# An antibody Fv against a HigA family antidote protein

## The starting interface

Let's begin with the starting design, an antibody Fv modelled against an addiction module antidote protein of the HigA family, from Pseudomonadota. Nothing here was made or tested at the bench: every structure and binding effect was computed.

The target sequence: MTMHNPPHPGEFIREVYLKPHGITGRALAGKLGVAPSTLNRVLKGTSGISSEMALRLSKTLGRSPESWMAIQDQYELWQARRTIDLDTVEKIEFDTA

The starting Fv: VH: QVQLVQSGAEVKKPGSSVKVSCKASGGSLRKSFVSWVRQAPGQGLEWMGWIYPKFGDTNYAQKFQGRVIITADESSNTAYMELNSLKSEDTAVYYCAKNSFDDDDDVDVPATETLNIWGQGTMVTVSS VL: DIVLTQTPLSLPVSLGDQASISCRSSQSAENDFGVTLLHWYLQKPGQSPKLLIYKVSNRASGVPDRFSGSGSGTDFTLKISRVEAEDLGVYFCSQTQLPAIVTFGAGTKLELK

I'll mark binder residues HC for the heavy chain (VH) and LC for the light chain (VL), numbering each chain sequentially.

The heavy chain sat against a target helix. HC F55 covered target P7, E11, F12, E15 and V16, while HC Y52 hydrogen-bonded to E15. HC K54 and D57 formed salt bridges with target E11 and R63, respectively. The light chain took the following loop and helix, with LC L37 and L98 around target H21, and LC F33 against target I23, A27, L28 and K31.

Each variant was built on the best design so far, which I'll call the baseline, and compared with it.

## Around target H21 and E11

Relative to the baseline, LC A100→M was predicted to strengthen the association with the target. In CDR-L3, alanine had offered just a backbone hydrogen bond to target H21. Methionine kept that bond and reached target P20 as well. A flexible, nonpolar side chain suits a proline ring, so the added burial plausibly explained the gain. This variant became the baseline.

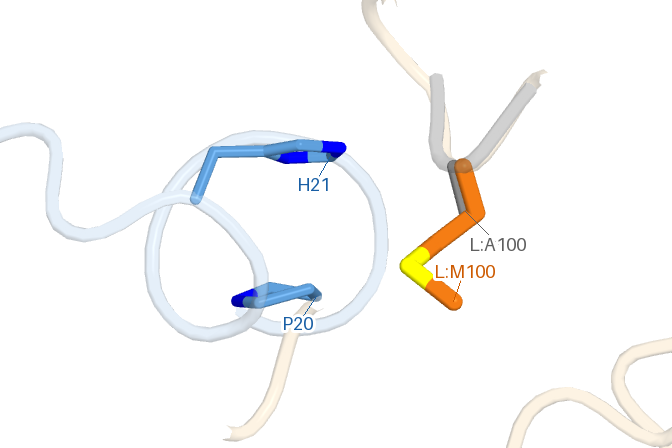
LC A100→M beside target P20 and H21, with the old side chain gray, the new one orange and target residues blue. Here and below, any dashes link polar atoms that lie close in one sampled model; a bond that most other predictions lack is treated as absent in the text.

After HC K54→P and LC L37→R together, the binder was expected to bind far more loosely. The lysine had paired with target E11, and the leucine had rested on target H21. The variant could not be placed reliably on the target, so I have no new contacts to describe. Proline removes a charge and constrains the backbone, and arginine puts a charge where a nonpolar contact was. Either could have done the damage, and both were dropped.

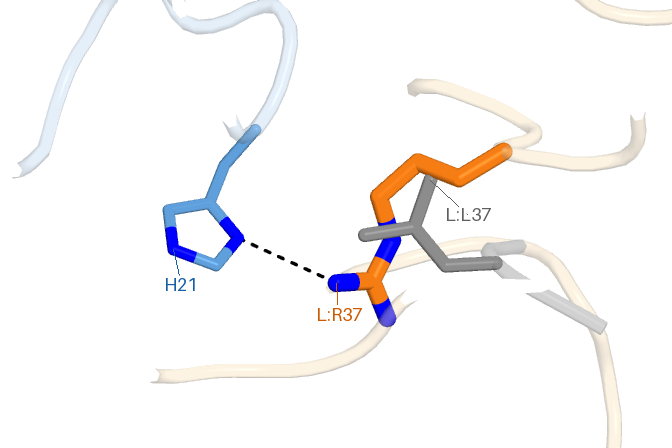
LC L37→R near target H21.

Here's what LC F33→L with LC V35→I did in the prediction: it lowered affinity sharply. In CDR-L1, phenylalanine had spanned target I23, A27, L28 and K31, but leucine reached only I23 and A27. Isoleucine settled against target G22, where valine had merely grazed H21, and LC L98 picked up target Y17. I suspect the loss of the broad aromatic face, though the pair didn't isolate it. The baseline stayed.

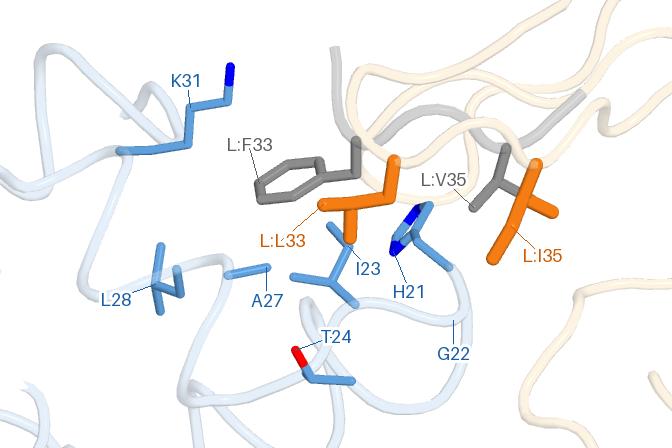
LC F33→L and V35→I with target H21, G22, I23, T24, A27, L28 and K31.

## The heavy-chain contact at target F12 and the light-chain loops

In our computational screen, HC D57→E with HC V109→T was predicted to strengthen binding. Glutamate did what aspartate had done in CDR-H2, lying against target F12 and pairing with target R63. Position 109, in CDR-H3, made no lasting target contact as valine or threonine. So the contacts didn't explain the gain, and neither mutation could claim it alone. Both entered the baseline.

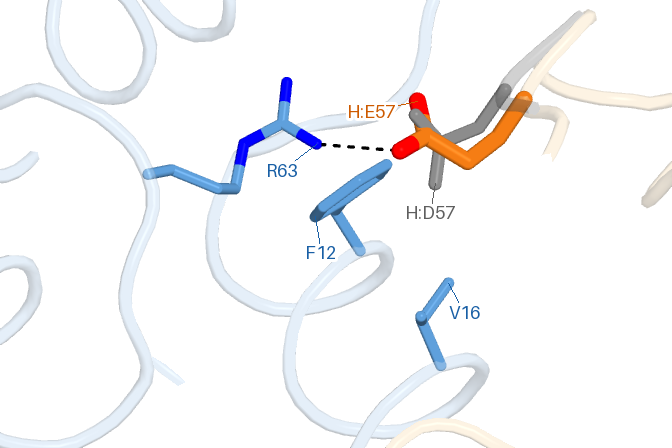
HC D57→E with target F12, V16 and R63.

What the reversal LC M100→A did to predicted binding was weaken it. The backbone bond to target H21 survived, but the side-chain contact with P20 went. HC A111 gained a contact with target K19, and HC E113 a backbone bond with P20, evidently without making up the difference. That supported the value of a nonpolar side chain long enough to reach P20, and methionine stayed.

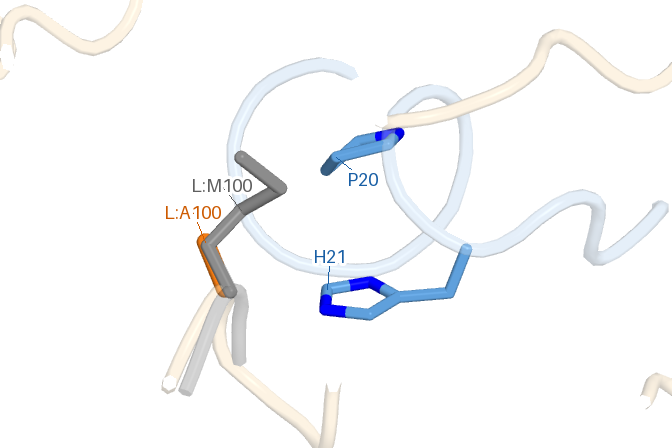
LC M100→A beside target P20 and H21.

HC E57→L was likely a wash for predicted binding. Leucine gave up the salt bridge to target R63, kept the contact with F12 and added one with V16. Extra nonpolar contact may have offset the lost ion pair, so a charge didn't seem essential here. With nothing gained, glutamate remained.

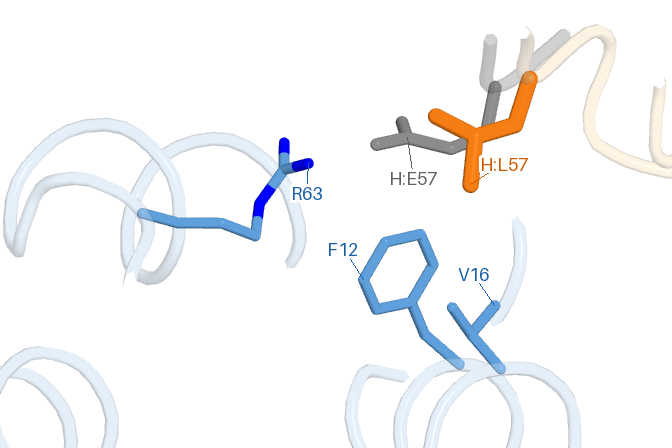
HC E57→L with target F12, V16 and R63.

Relative to the baseline, HC E57→Y weakened the modelled association. Tyrosine also touched target F12 and also lost the salt bridge to R63, but unlike leucine it gained nothing at V16. My reading is that the position needed something besides F12, either the ion pair or further nonpolar contact. Tyrosine was discarded.

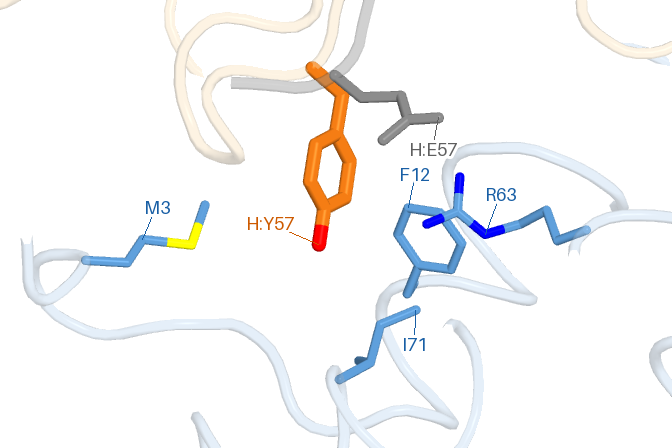
HC E57→Y with target M3, F12, R63 and I71.

After LC V35→L, the binder was predicted to bind more loosely. Valine had brushed target H21 and G22, and leucine brushed those and I23 without settling firmly against any of them. Elsewhere, HC D104 gained a backbone hydrogen bond to target K19. These contacts gave no clear reason for the loss. Valine was kept.

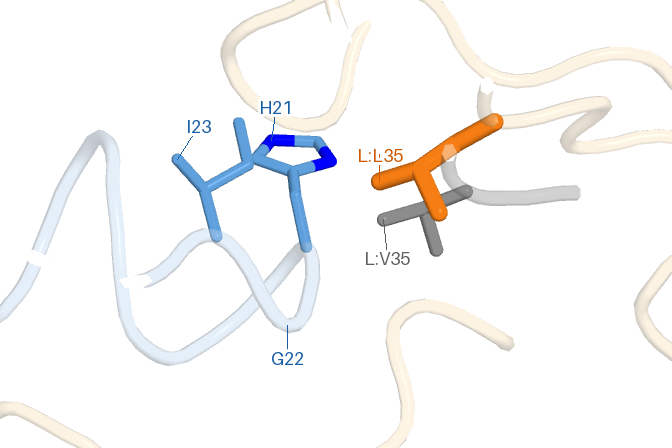
LC V35→L beside target H21, G22 and I23.

## CDR-H3 and the neighbouring loops

Here's what HC L115→E did: it raised the computed affinity. Neither side chain held a steady contact with the target, and the changes came elsewhere in CDR-H3. HC D102 gained a backbone hydrogen bond to target K19, HC A111 met that same lysine, and HC P110 came against target T24. The mutation may have acted indirectly, by shifting how this long loop lay on the target. It joined the baseline.

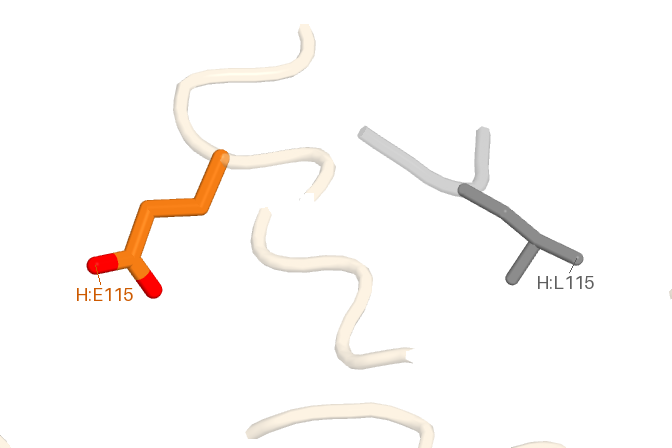
HC L115→E, with the old binder laid onto the new pose and no target residue close enough to draw.

In the screen, HC F55→L was predicted to leave binding about the same. Leucine retained target P7, E11, F12 and E15, losing only V16. Apparently a sizeable nonpolar side chain could cover this patch without being aromatic. Phenylalanine stayed in the baseline.

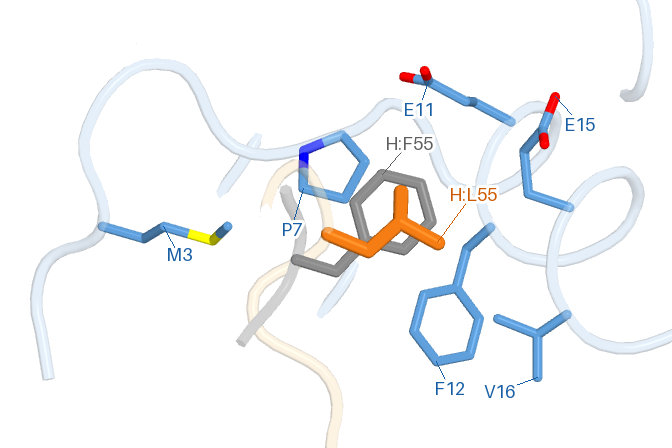
HC F55→L with target M3, P7, E11, F12, E15 and V16.

What HC D104→Q and LC V35→Y did together was leave predicted binding essentially as it was. Glutamine, like aspartate, only skimmed target K19. Tyrosine went beyond valine's light touch, lying against target G22 and I23 and hydrogen-bonding to the G22 backbone. Notice that a richer set of contacts brought no net gain, although the two mutations could have masked each other. Neither was adopted.

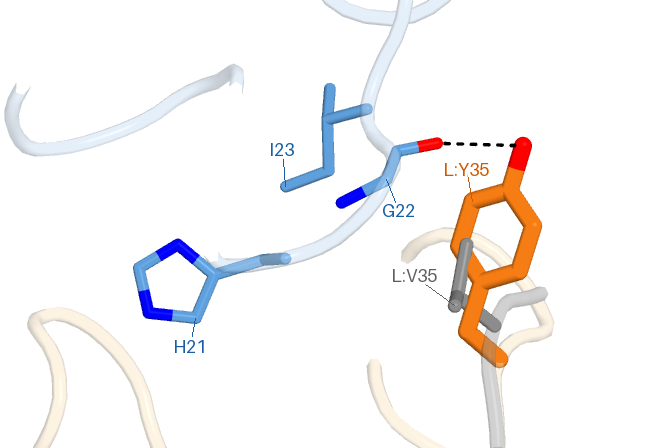
LC V35→Y beside target H21, G22 and I23.

HC D102→E was, by prediction, another wash. Aspartate had made a backbone hydrogen bond to target K19, whereas glutamate had no consistent contact. Further along, HC V107 left target R14 and L43 and formed a backbone bond with R26, which HC D108 now also lay against. The loop seemed to trade one set of contacts for another of similar worth. Aspartate remained.

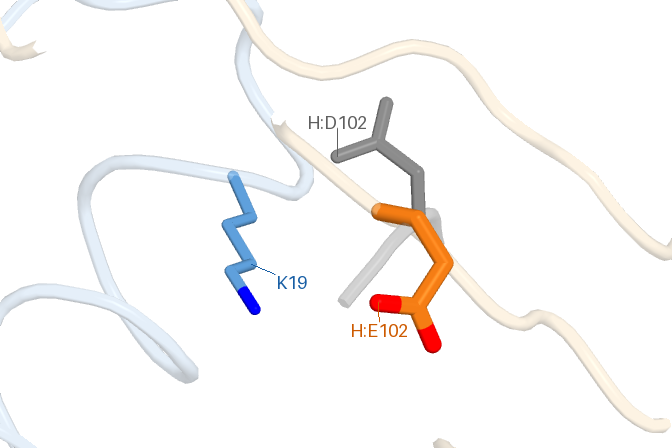
HC D102→E near target K19.

Relative to the baseline, HC D108→E did not appreciably alter the predicted association. The longer acid lost the hydrogen bond to the backbone of target R26 and only grazed T24. Meanwhile, HC D104 gained a backbone bond to target K19, which may have compensated. The mutation was not carried forward.

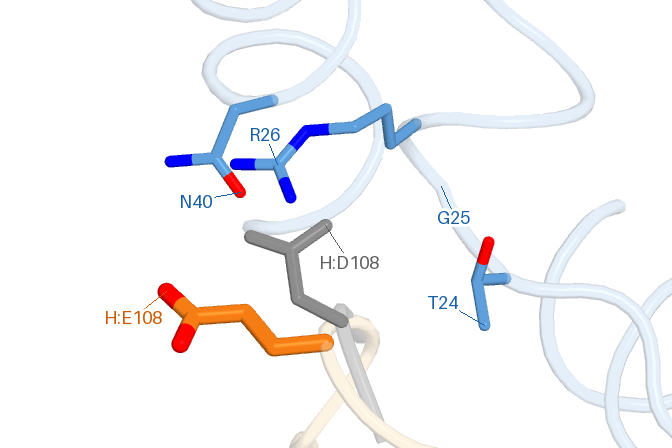
HC D108→E with target T24, G25, R26 and N40.

After HC F101→Y and LC T96→R, the binder was expected to bind much as before. Tyrosine lay against target K19 and P20 just as phenylalanine had. In CDR-L3, threonine had hardly reached target H21, while arginine rested against it and hydrogen-bonded to the P20 backbone. The cost of taking a charged group out of water might have cancelled that benefit, but the pair couldn't tell us. The baseline was unchanged.

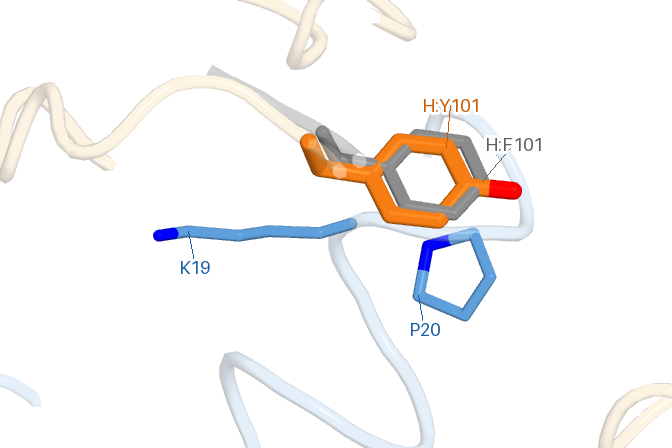
HC F101→Y beside target K19 and P20.

Here's what HC F101→W did in the model: it kept affinity roughly level. Tryptophan preserved the contacts with target K19 and P20 and added a hydrogen bond to the K19 backbone, while HC F33 gained contact with target E15. Each aromatic tried here covered the same lysine and proline, which suggested that the ring mattered more than its polar additions. Phenylalanine stayed.

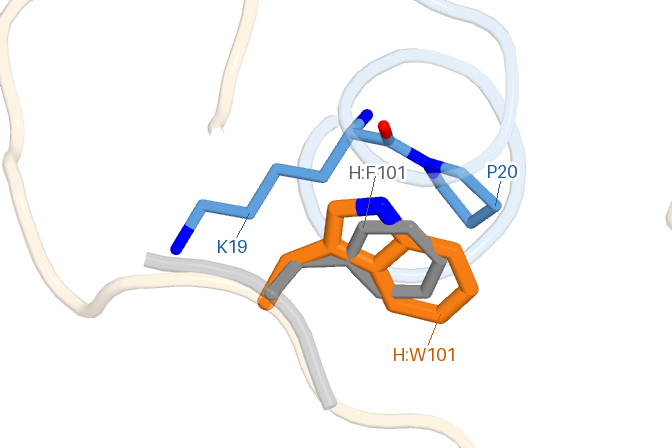
HC F101→W beside target K19 and P20.

## CDR-H1 and CDR-H2 along the target helix

In our screen, HC F33→Y was predicted to weaken binding. In CDR-H1, phenylalanine had rested on target P20. Tyrosine kept that contact, added target E15 and hydrogen-bonded to its backbone. On contacts alone you might have expected a gain. Perhaps burying the hydroxyl cost more than its bond returned, but that is only an inference. The mutation was dropped.

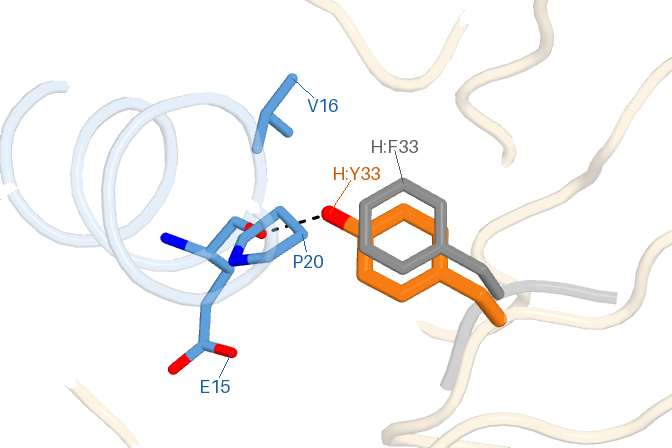
HC F33→Y with target E15, V16 and P20.

What the reversal HC E57→D did to computed binding was leave it about as it was. Both acids touched target F12 and paired with R63. Elsewhere, HC V107 exchanged target R14 and L43 for R26. The tie hinted that the earlier gain from HC D57→E with V109→T owed more to the threonine, though the baseline had changed since and V109→T was never tried alone. Glutamate was retained.

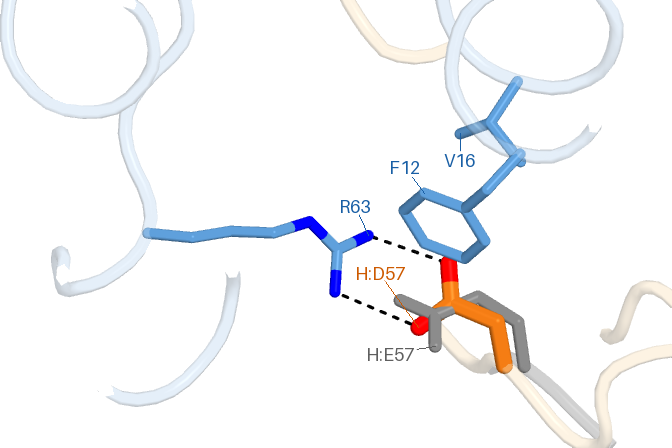
HC E57→D with target F12, V16 and R63.

## The assembled interface

The best design overall carried LC A100→M together with HC D57→E, V109→T and L115→E. It was predicted to bind far better than the start, with a confidently modelled interface.

Its sequence: VH: QVQLVQSGAEVKKPGSSVKVSCKASGGSLRKSFVSWVRQAPGQGLEWMGWIYPKFGETNYAQKFQGRVIITADESSNTAYMELNSLKSEDTAVYYCAKNSFDDDDDVDTPATETENIWGQGTMVTVSS VL: DIVLTQTPLSLPVSLGDQASISCRSSQSAENDFGVTLLHWYLQKPGQSPKLLIYKVSNRASGVPDRFSGSGSGTDFTLKISRVEAEDLGVYFCSQTQLPMIVTFGAGTKLELK

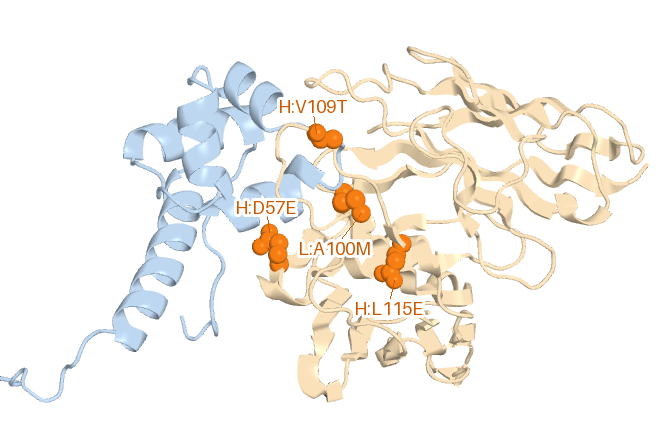
The whole final complex, with the target pale blue, the binder pale orange and side chains that differ from the start shown as orange spheres.

So what does this target want? Along its E11 to V16 helix, the predictions favored a substantial nonpolar side chain at HC 55, phenylalanine or leucine. HC Y52 and K54 supplied polar partners for target E15 and E11, though neither was probed alone. HC 57 accepted either acid facing target R63, or a leucine reaching V16.

Around target K19, P20 and H21, the predictions favored nonpolar cover: methionine over alanine at LC 100, phenylalanine over tyrosine at HC 33, and an aromatic at HC 101, the only kind tried there. LC F33 spanned the target patch from I23 to K31, with LC L37 and L98 beside H21. CDR-H3 extended the interface to target G25, R26, L43 and K44. It tolerated swaps among its acids, and did better with glutamate at HC 115, away from the target.

The predictions argued against tyrosine at HC 33 or 57 and leucine at LC 35, and strongly against pairing HC K54→P with LC L37→R, or LC F33→L with V35→I. Extra hydrogen bonds alone were a poor guide. What they favored most clearly was reaching target P20 with a nonpolar side chain while keeping the existing contacts in place.